The target was the probable GTP-binding protein EngB from Aquificota, and the binder was a miniprotein of 63 residues.

Target sequence: MSGRKEGVVFVGSFRENFPEDNRKHVVFVGRSNVGKSSLINMLVGRKVAHVSKEPGRTRAINFFLWNDELYLVDVPGYGYAKVSGEERERWRLMMEKYFTQCREKIQWVFLLIDSQVGPTPLDRSMIEFLSSLNIPYVFVLTKEDKADQKEKEKTIKELSLLSKAPIVITSAKEGKGKKELLKFLKVE

Starting binder sequence: MFSFRYSKNSKEMIRWFAEFGEKNPSRLDAYIEDLAEALAFPEDFTEEELATIRELYERLRRQ

Predicted structure:
């Protein structure tokens, strides 16, 4: 009788030599201040993102095994302060390596956008990058609880003009959008 | 081969910071490091753009 392990398990942090099995990836990307850790923790139902933010640790891509079926892939946020230009270049090369090497395994990229701010220039660069590789993505609006109605509507309008990608509205504080995001984690 | 570049939208970046800073001065600090990120790749900008980005970065850091 086959038993499927439920829950989430931290697999490791990688700068290269990413897991080589055939499991699909759902990848979290966005600015370092967008609320990515809170969203991941909301989605999995417990605090796991703390591992990805250890002080003094070299920035790397964190893999979590979800229900023994797929990887949740936590990419270090862009726009991170207080790093050298050499560290930024290493981050860029790591990102390019991951997306190029694992492209065929990526089921979805969750591209997190702050509801109050809308897509920044770096977010637009990420959209162009994903599109150039034909990688499917979903806009995940974060911090909906902090955005007024006008800010949210403006953000949705801006995103719709940039892309036909799906938009999911979330608030980690209020648990909003979890059910909708879980639909993207199905492997079937 | 595909390449990720933060600076592909240099004119949009400069315009965005000018407009965003005017409308949202209290939130600008959260995004100031995007300017430092752009300066790490100076080959993607003209000398005039670099001067503008550097001036913006230095001015905003002093707040």
């Amino acid at each position: 009788m086959s038993g499927r392990k439920e829950g989430v398990v931290f697999v490791g942090s990688f700068r290269e030599n990413f897991p080589e099995d055939n499991r699909k990836h759902v990848v979290f990307v966005g600015r370092s201040n967008v609320g990515k850790s809170s969203l991941i923790n909301m989605l999995v139902g417990r605090k796991v993102a703390h591992v990805s933010k250890e002080p003094g640790r070299t920035r790397a891509i964190n893999f979590f095994l979800w229900n023994d079926e797929l990887y949740l892939v936590d990419v270090p946020g862009y726009g991170y302060a207080k790093v050298s230009g050499e560290e930024r270049e290493r981050w860029r090369l790591m990102m390019e390596k991951y997306f190029t090497q694992c492209r065929e395994k990526i089921q979805w990229v969750f591209l997190l956008i702050d509801s109050q701010v809308g897509p920044t220039p770096l977010d637009r660069s990420m959209i162009e990058f994903l599109s150039s590789l034909n990688i499917p993505y979903v806009f995940v609006l974060t911090k909906e609880d902090k955005a007024d109605q006008k800010e949210k509507e403006k953000t949705i309008k801006e995103l719709s003009l940039l892309s036909k990608a799906p938009i999911v509205i979330t608030s980690a504080k209020e648990g909003k959008g979890k059910k909708e995001l879980l639909k993207f984690l199905k492997v079937e | 081969m595909f390449s990720f570049r933060y600076s592909k939208n240099s004119k949009e970046m400069i315009r965005w910071f000018a407009e965003f800073g005017e409308k949202n001065p209290s939130r600008l600090d959260a995004y100031i490091e995007d300017l430092a990120e752009a300066l790490a790749f100076p080959e993607d900008f003209t000398e005039e753009e670099l001067a503008t980005i550097r001036e913006l970065y230095e001015r905003l850091r002093r707040q």

The site considered here combined helical residues of the target, including Arg88, Trp91, Arg92, Pro121, Leu122 and Phe129, with loops bearing Arg31, Tyr78 and Val117. All structures were computed, and every effect on binding was judged from a predicted interface rather than measured.

## Variant 1: positions 5 and 9

The starting design, which served as the first lead, could not be placed reliably on the target, so its contacts were unknown. Two binder loop residues were changed, arginine 5 to valine and asparagine 9 to aspartate. All told, the variant was predicted to bind more weakly. It too lacked a dependable placement, leaving the loss unexplained.

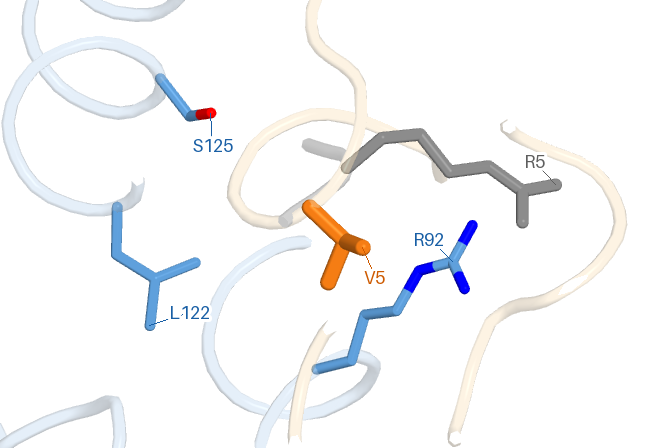
Arginine 5 to valine near target Arg92, Leu122 and Ser125, with the old side chain gray, the new one orange and target residues blue. Throughout, dashed lines are the polar contacts of just the one model drawn; the text goes by what most predictions agree on, which may be fewer bonds.

## Variant 2: positions 16 and 27

The next changes were tryptophan 16 to arginine in the binder's first helix and arginine 27 to tryptophan in its second. Modelled binding was looser than for the current lead. No reliable arrangement emerged to explain the effect of exchanging these aromatic and charged groups.

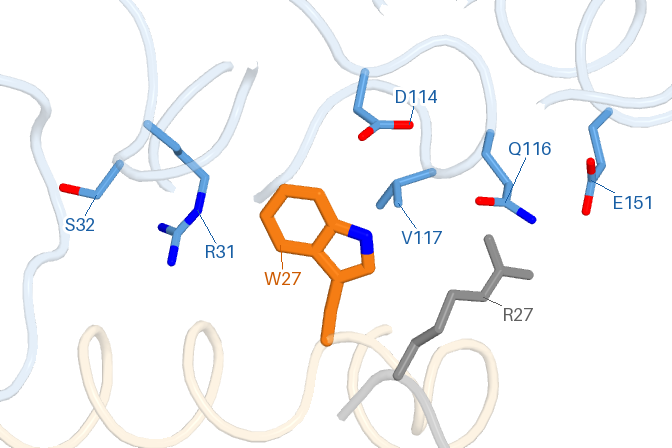
Arginine 27 to tryptophan, with target Arg31, Gln116 and Val117.

## Variant 3: positions 2 and 41

Two aromatic loop residues were altered, phenylalanine 2 to tyrosine and phenylalanine 41 to alanine. Carrying both, the binder was expected to bind worse. Removing a ring may have cost hydrophobic surface, but the placement remained uncertain and neither change was tested alone.

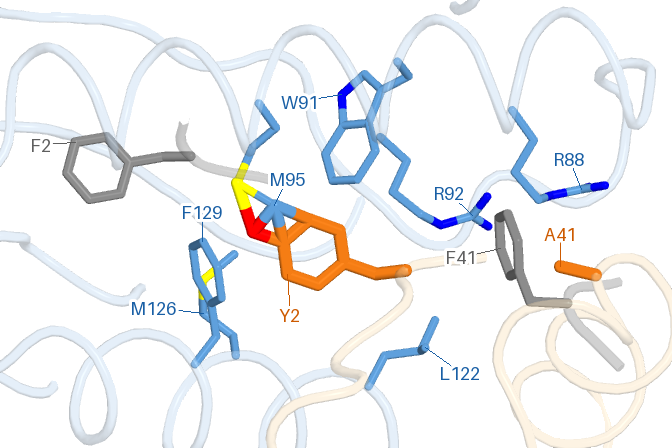
Phenylalanine 2 to tyrosine and phenylalanine 41 to alanine near target Arg88, Trp91 and Phe129, with the old binder laid onto the new pose.

## Variant 4: positions 9 and 12

Asparagine 9 to leucine, in a loop, accompanied glutamate 12 to proline in the first helix. This form was predicted to grip about as tightly as the current lead. It found no settled position, and neither change was kept.

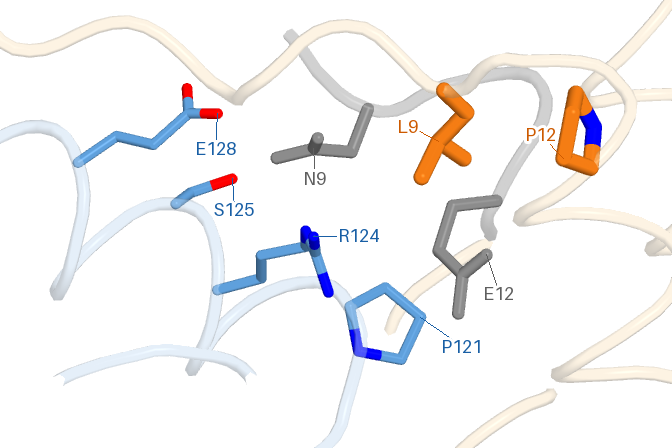
Asparagine 9 to leucine and glutamate 12 to proline, with target Pro121, Arg124, Ser125 and Glu128.

## Variant 5: positions 4 and 36

Phenylalanine 4 to arginine put a charge in a loop, while alanine 36 to phenylalanine added bulk to the second helix. Overall, computed binding was weaker. Without a trustworthy complex, the loss could not be traced to any contact.

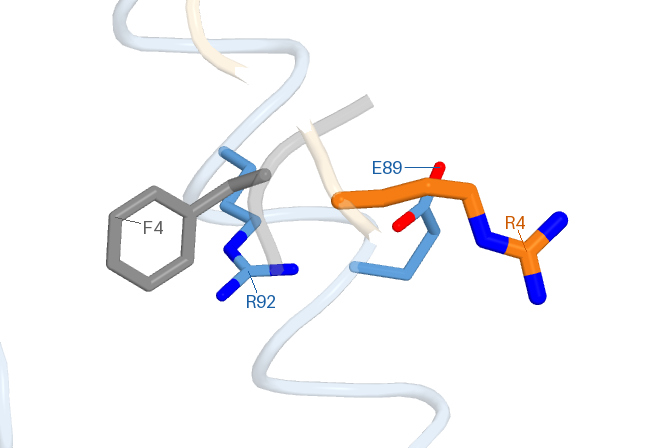
Phenylalanine 4 to arginine near target Glu89 and Arg92, with the old binder laid onto the new pose.

## Variant 6: positions 30, 33 and 37

The second helix became more hydrophobic through alanine 30 to phenylalanine, glutamate 33 to phenylalanine and glutamate 37 to leucine. The prediction was for a looser binder than the current lead. The added nonpolar surface did not establish a defined binding mode.

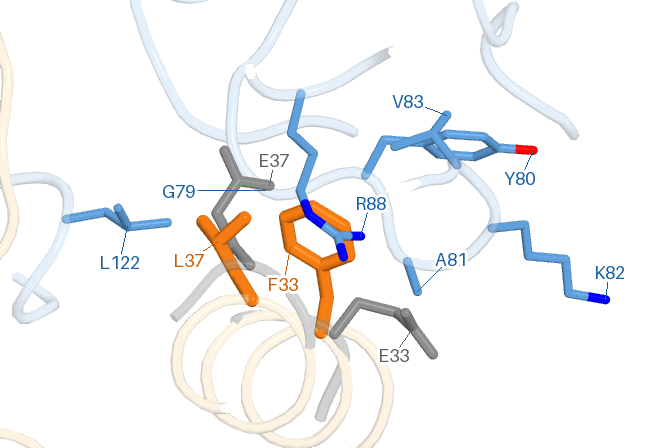
Glutamate 33 to phenylalanine and glutamate 37 to leucine, with target Gly79, Ala81, Arg88 and Leu122.

## Variant 7: position 12

A single change, glutamate 12 to tryptophan, placed a large ring on the first helix. With it, the binder was expected to bind much like the current lead, and its position stayed unresolved. The starting design was retained.

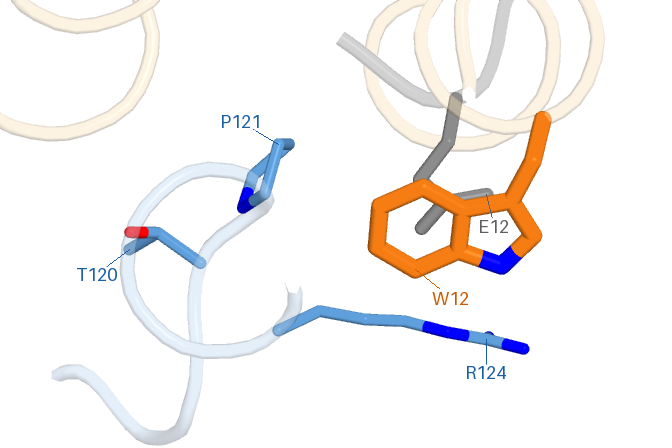
Glutamate 12 to tryptophan, with target Thr120, Pro121 and Arg124.

## Variant 8: position 2

Phenylalanine 2 to serine replaced a loop residue whose contacts were unknown. This form gripped the target more tightly in the prediction and became the current lead. The complex was now well defined, with binder Ser2 lying against target Phe129 and Leu133 and hydrogen bonding to target Ser132. A small polar residue may have fitted against this helix more readily than the ring.

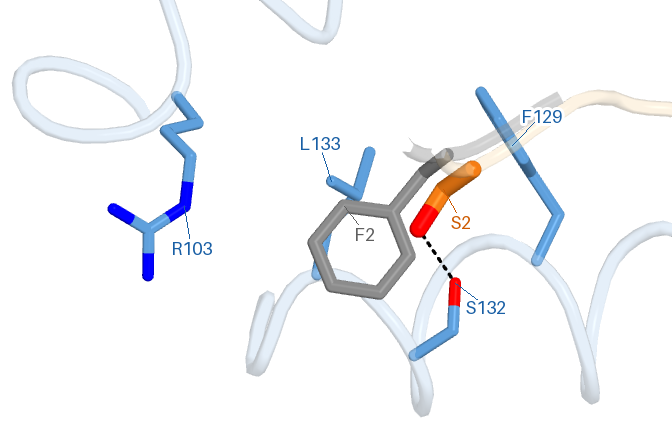
Phenylalanine 2 to serine, with target Phe129, Ser132 and Leu133.

## Variant 9: positions 17, 37 and 43

This variant combined phenylalanine 17 to histidine, glutamate 37 to tryptophan and glutamate 43 to arginine. In the binder's first helix, Phe17 had made no lasting contact, while Glu37 in its second had touched target Gly79 and Leu122. Binder Glu43, in a loop, had paired with target Arg92 but lain near the similarly charged Glu89.

Taken together, the changes strengthened predicted binding, and all were carried forward. Binder His17 remained unengaged, Trp37 spread across target Tyr78, Gly79, Tyr80, Arg88, Trp91 and Leu122, and binder Arg43 formed a salt bridge with target Glu89. Broader packing or relief of repulsion could have helped, but their effects were not separated.

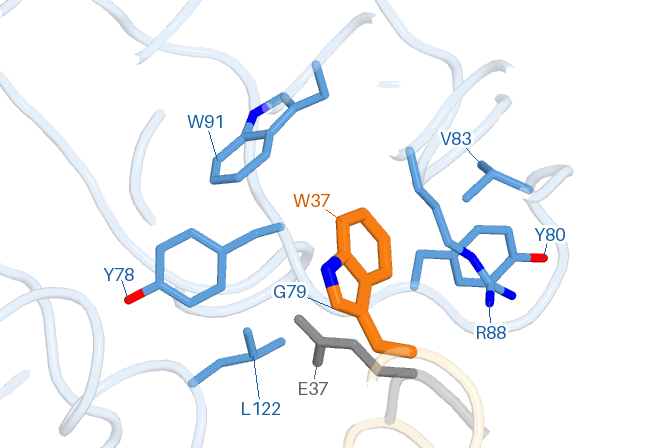
Glutamate 37 to tryptophan, with target Tyr78, Tyr80, Arg88, Trp91 and Leu122.

## Variant 10: positions 27 and 37

In the second helix, arginine 27 to histidine accompanied the reversion of tryptophan 37 to glutamate, removing the ring just described. Binder Arg27 had hydrogen bonded to target Thr155 and the backbone of Gln116 and Val117, and paired with Glu158, while resting against the target's positive Lys154.

The variant was computed to bind more tightly and became the current lead. Binder His27 only grazed target Gln116, and binder Glu37 formed a salt bridge with target Arg31 while touching Gly79 and Leu122. That pairing, or reduced repulsion from target Lys154, may have outweighed the lost contacts. The tryptophan was evidently dispensable here.

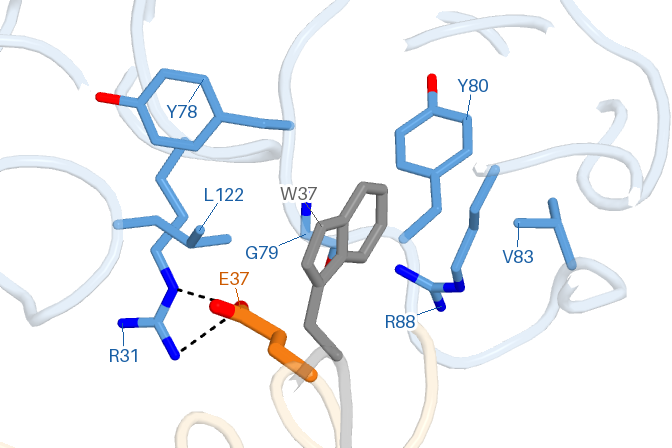
Tryptophan 37 to glutamate, with target Arg31, Gly79, Arg88 and Leu122.

## Variant 11: position 17

Histidine 17 to tyrosine enlarged a first-helix residue that had by now come to brush target Pro119, Thr120 and Pro121. Carrying it, the binder was predicted to bind worse than the current lead. The tyrosine rested on target Pro121, but binder Asn9 and Ser10 lost contact with target Arg124, as did binder Arg5 with target Arg92. Accommodating the larger ring may have cost more than it gained.

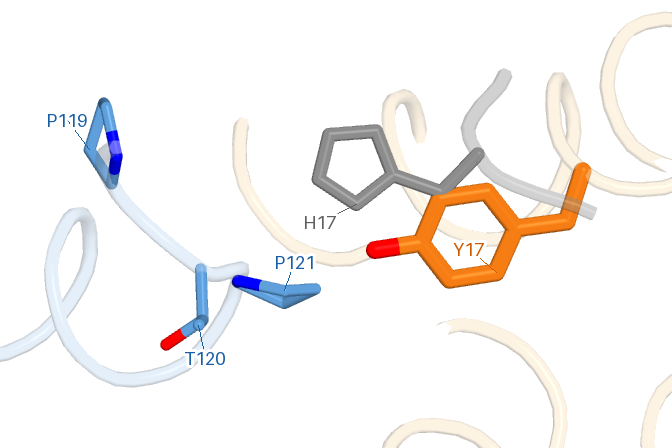
Histidine 17 to tyrosine, with target Pro119, Thr120 and Pro121.

## Variant 12: position 40

Alanine 40 to glycine removed a second-helix methyl group that had sat against target Arg88. This form was predicted to grip far less tightly and could no longer be placed with confidence. Glycine offers less packing surface and favors helices less than alanine, and either property could have contributed.

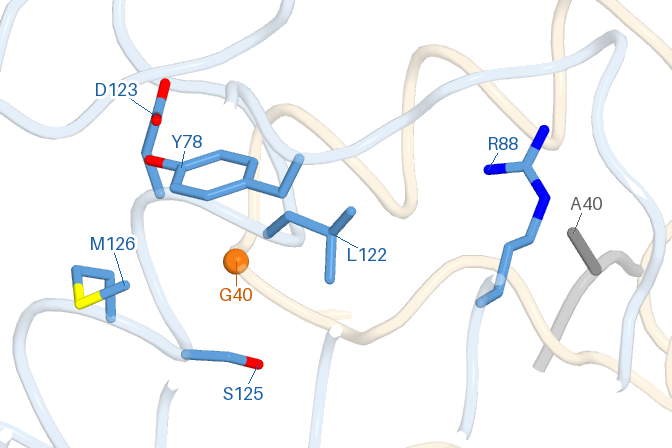
Alanine 40 to glycine near target Tyr78, Arg88 and Leu122, with the variant laid onto the earlier design's pose.

## Variant 13: positions 17 and 30

Histidine 17 to tyrosine was paired with alanine 30 to valine. The histidine had skimmed the target around Pro121, and the alanine had touched target Val117. On balance, modelled binding was weaker, and the current lead stood. The tyrosine met target Thr120 and Pro121, while the valine contacted target Val117 and Arg31, with a backbone hydrogen bond to the latter. However, the binder shifted and its Phe4 left target Tyr78 and Leu122, so rearrangement may have offset the local gains.

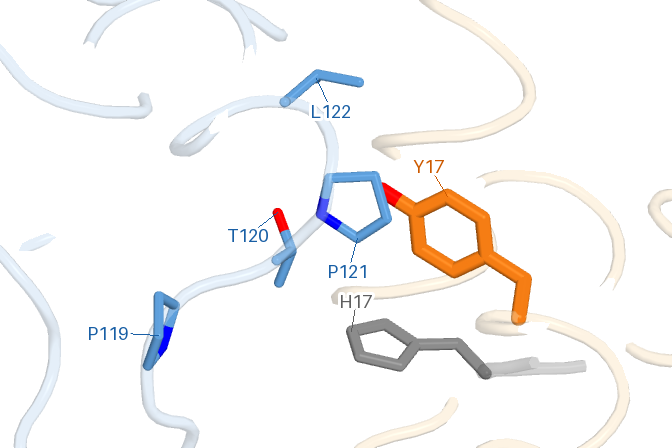
Histidine 17 to tyrosine, with target Pro119, Thr120, Pro121 and Leu122.

## Variant 14: positions 17 and 38

Histidine 17 to tyrosine was next paired with alanine 38 to leucine, at a second-helix position that had made no persistent target contact. The prediction was for tighter binding, and this variant became the current lead. Binder Tyr17 again lay on target Pro121, now joined by binder Trp16, and the new leucine reached target Leu122. Because tyrosine alone had been unfavorable, the leucine appeared responsible for the gain in this background, probably by supplying hydrophobic contact beyond alanine's reach.

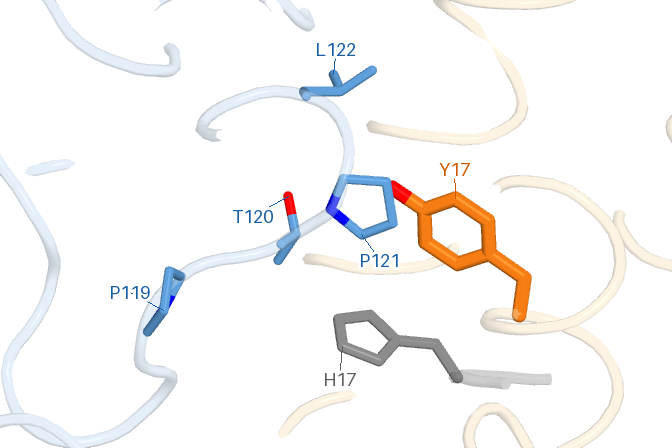
Histidine 17 to tyrosine beside the target stretch from Pro119 to Leu122.

## Variant 15: positions 11, 20, 30 and 60

Changes spanned all three helices: lysine 11 to arginine, phenylalanine 20 to asparagine, alanine 30 to valine and leucine 60 to phenylalanine. Only the alanine had consistently engaged the target, touching Val117 and making a backbone hydrogen bond to Arg31.

With these changes, the binder was expected to bind better, and all were kept. Binder Val30 nestled against target Arg31 and Val117, while the other three positions remained unengaged. Valine's larger surface was a plausible contributor, but it was not isolated and had also appeared in the unfavorable variant 13.

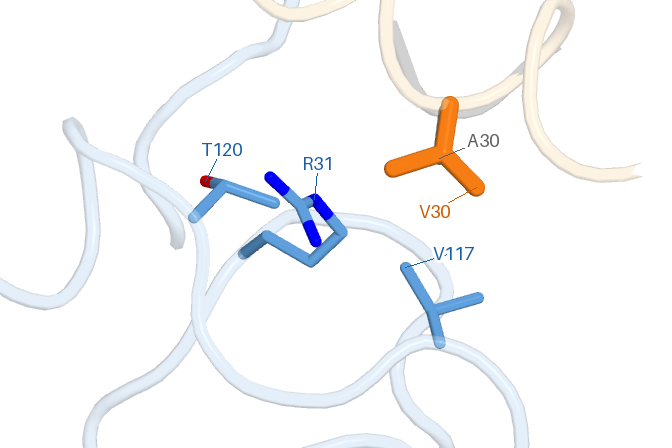
Alanine 30 to valine, with target Arg31, Val117 and Thr120.

## Variant 16: positions 16 and 40

Tryptophan 16 to isoleucine removed a ring from target Thr120 and Pro121, and alanine 40 to tyrosine enlarged the residue facing target Arg88. The computed grip was far weaker than that of the current lead, and the binding mode became uncertain. Lost aromatic packing, crowding near the arginine, or both may have been responsible.

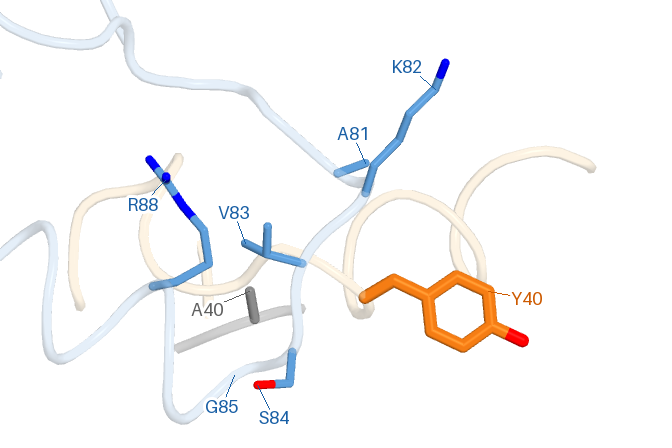
Alanine 40 to tyrosine near target Val83, Gly85 and Arg88, with the variant laid onto the earlier design's pose.

## Variant 17: position 44

Aspartate 44 to lysine reversed the charge of a loop residue that had formed a salt bridge with target Arg92. All told, the variant was predicted to bind far more weakly. The lysine found no stable partner, and binder Phe4 lost contact with target Trp91. The target's arginine therefore appeared to favor an acidic neighbor.

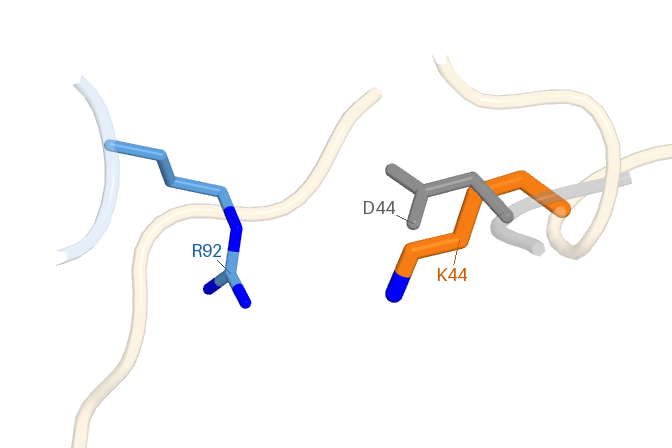
Aspartate 44 to lysine, with target Arg92.

## Variant 18: position 40

Alanine 40 to glycine was now made in the lead from variant 15, where the alanine still touched target Arg88. Modelled binding was far looser, and the change was discarded. The glycine held no contact, the binder shifted, and its Ser2 and Phe4 parted from target Leu133 and Trp91, respectively. The repeated loss suggested that alanine helped seat the binder, through packing or helix stability.

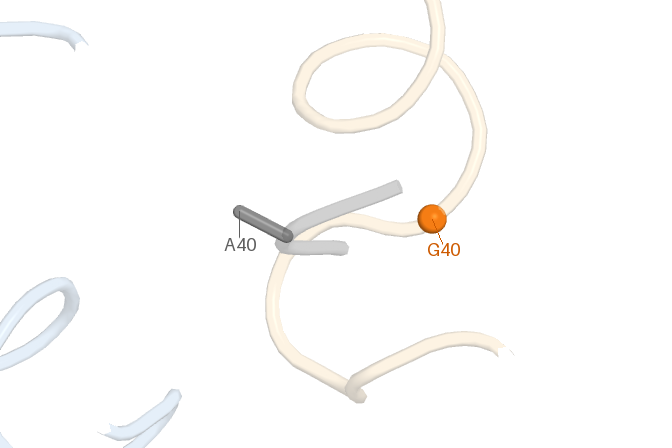
Alanine 40 to glycine, with the old binder laid onto the new pose and no target residue close enough to be drawn.

## The final design and the target's preferences

Variant 15 was the best design overall, with a confidently modelled interface and far better predicted binding than the start.

Final binder sequence: MSSFRYSKNSREMIRWYAENGEKNPSHLDVYIEDLAELLAFPRDFTEEELATIRELYERFRRQ

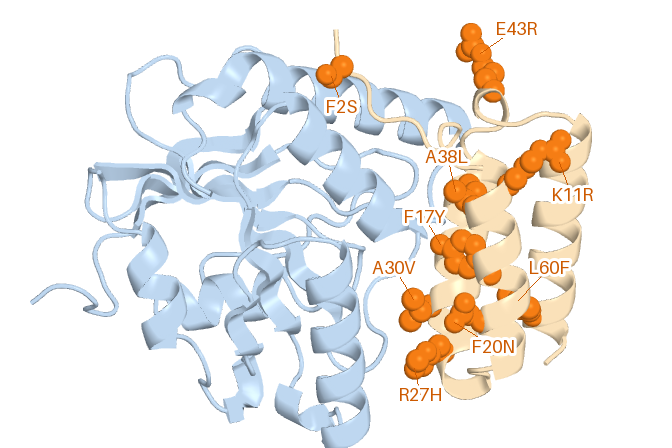
The final complex, with the target pale blue, the binder pale orange and side chains that differ from the start as orange spheres.

The predictions favored a hydrophobic interface bordered by acidic binder residues. Binder Phe4 lay among target Trp91, Met95, Met126 and Phe129, and binder Phe41 covered target Arg88, Glu89, Trp91 and Arg92. The binder's Met13, Trp16 and Tyr17 gathered around target Pro121, while its Tyr6 and Leu38 met target Leu122. Binder Asp34, Glu37 and Asp44 paired with target Arg31, Arg88 and Arg92, respectively.

The clearest predicted preferences in the binder were for a small polar serine at position 2, leucine at 38 alongside Tyr17, alanine at 40 and an acid at 44. Support for aromatic residues at 4, 16 and 41, histidine at 27 and valine at 30 was less direct, resting on contacts and combined changes. The predictions disfavored glycine at 40, lysine at 44, and tyrosine at 17 without the accompanying leucine.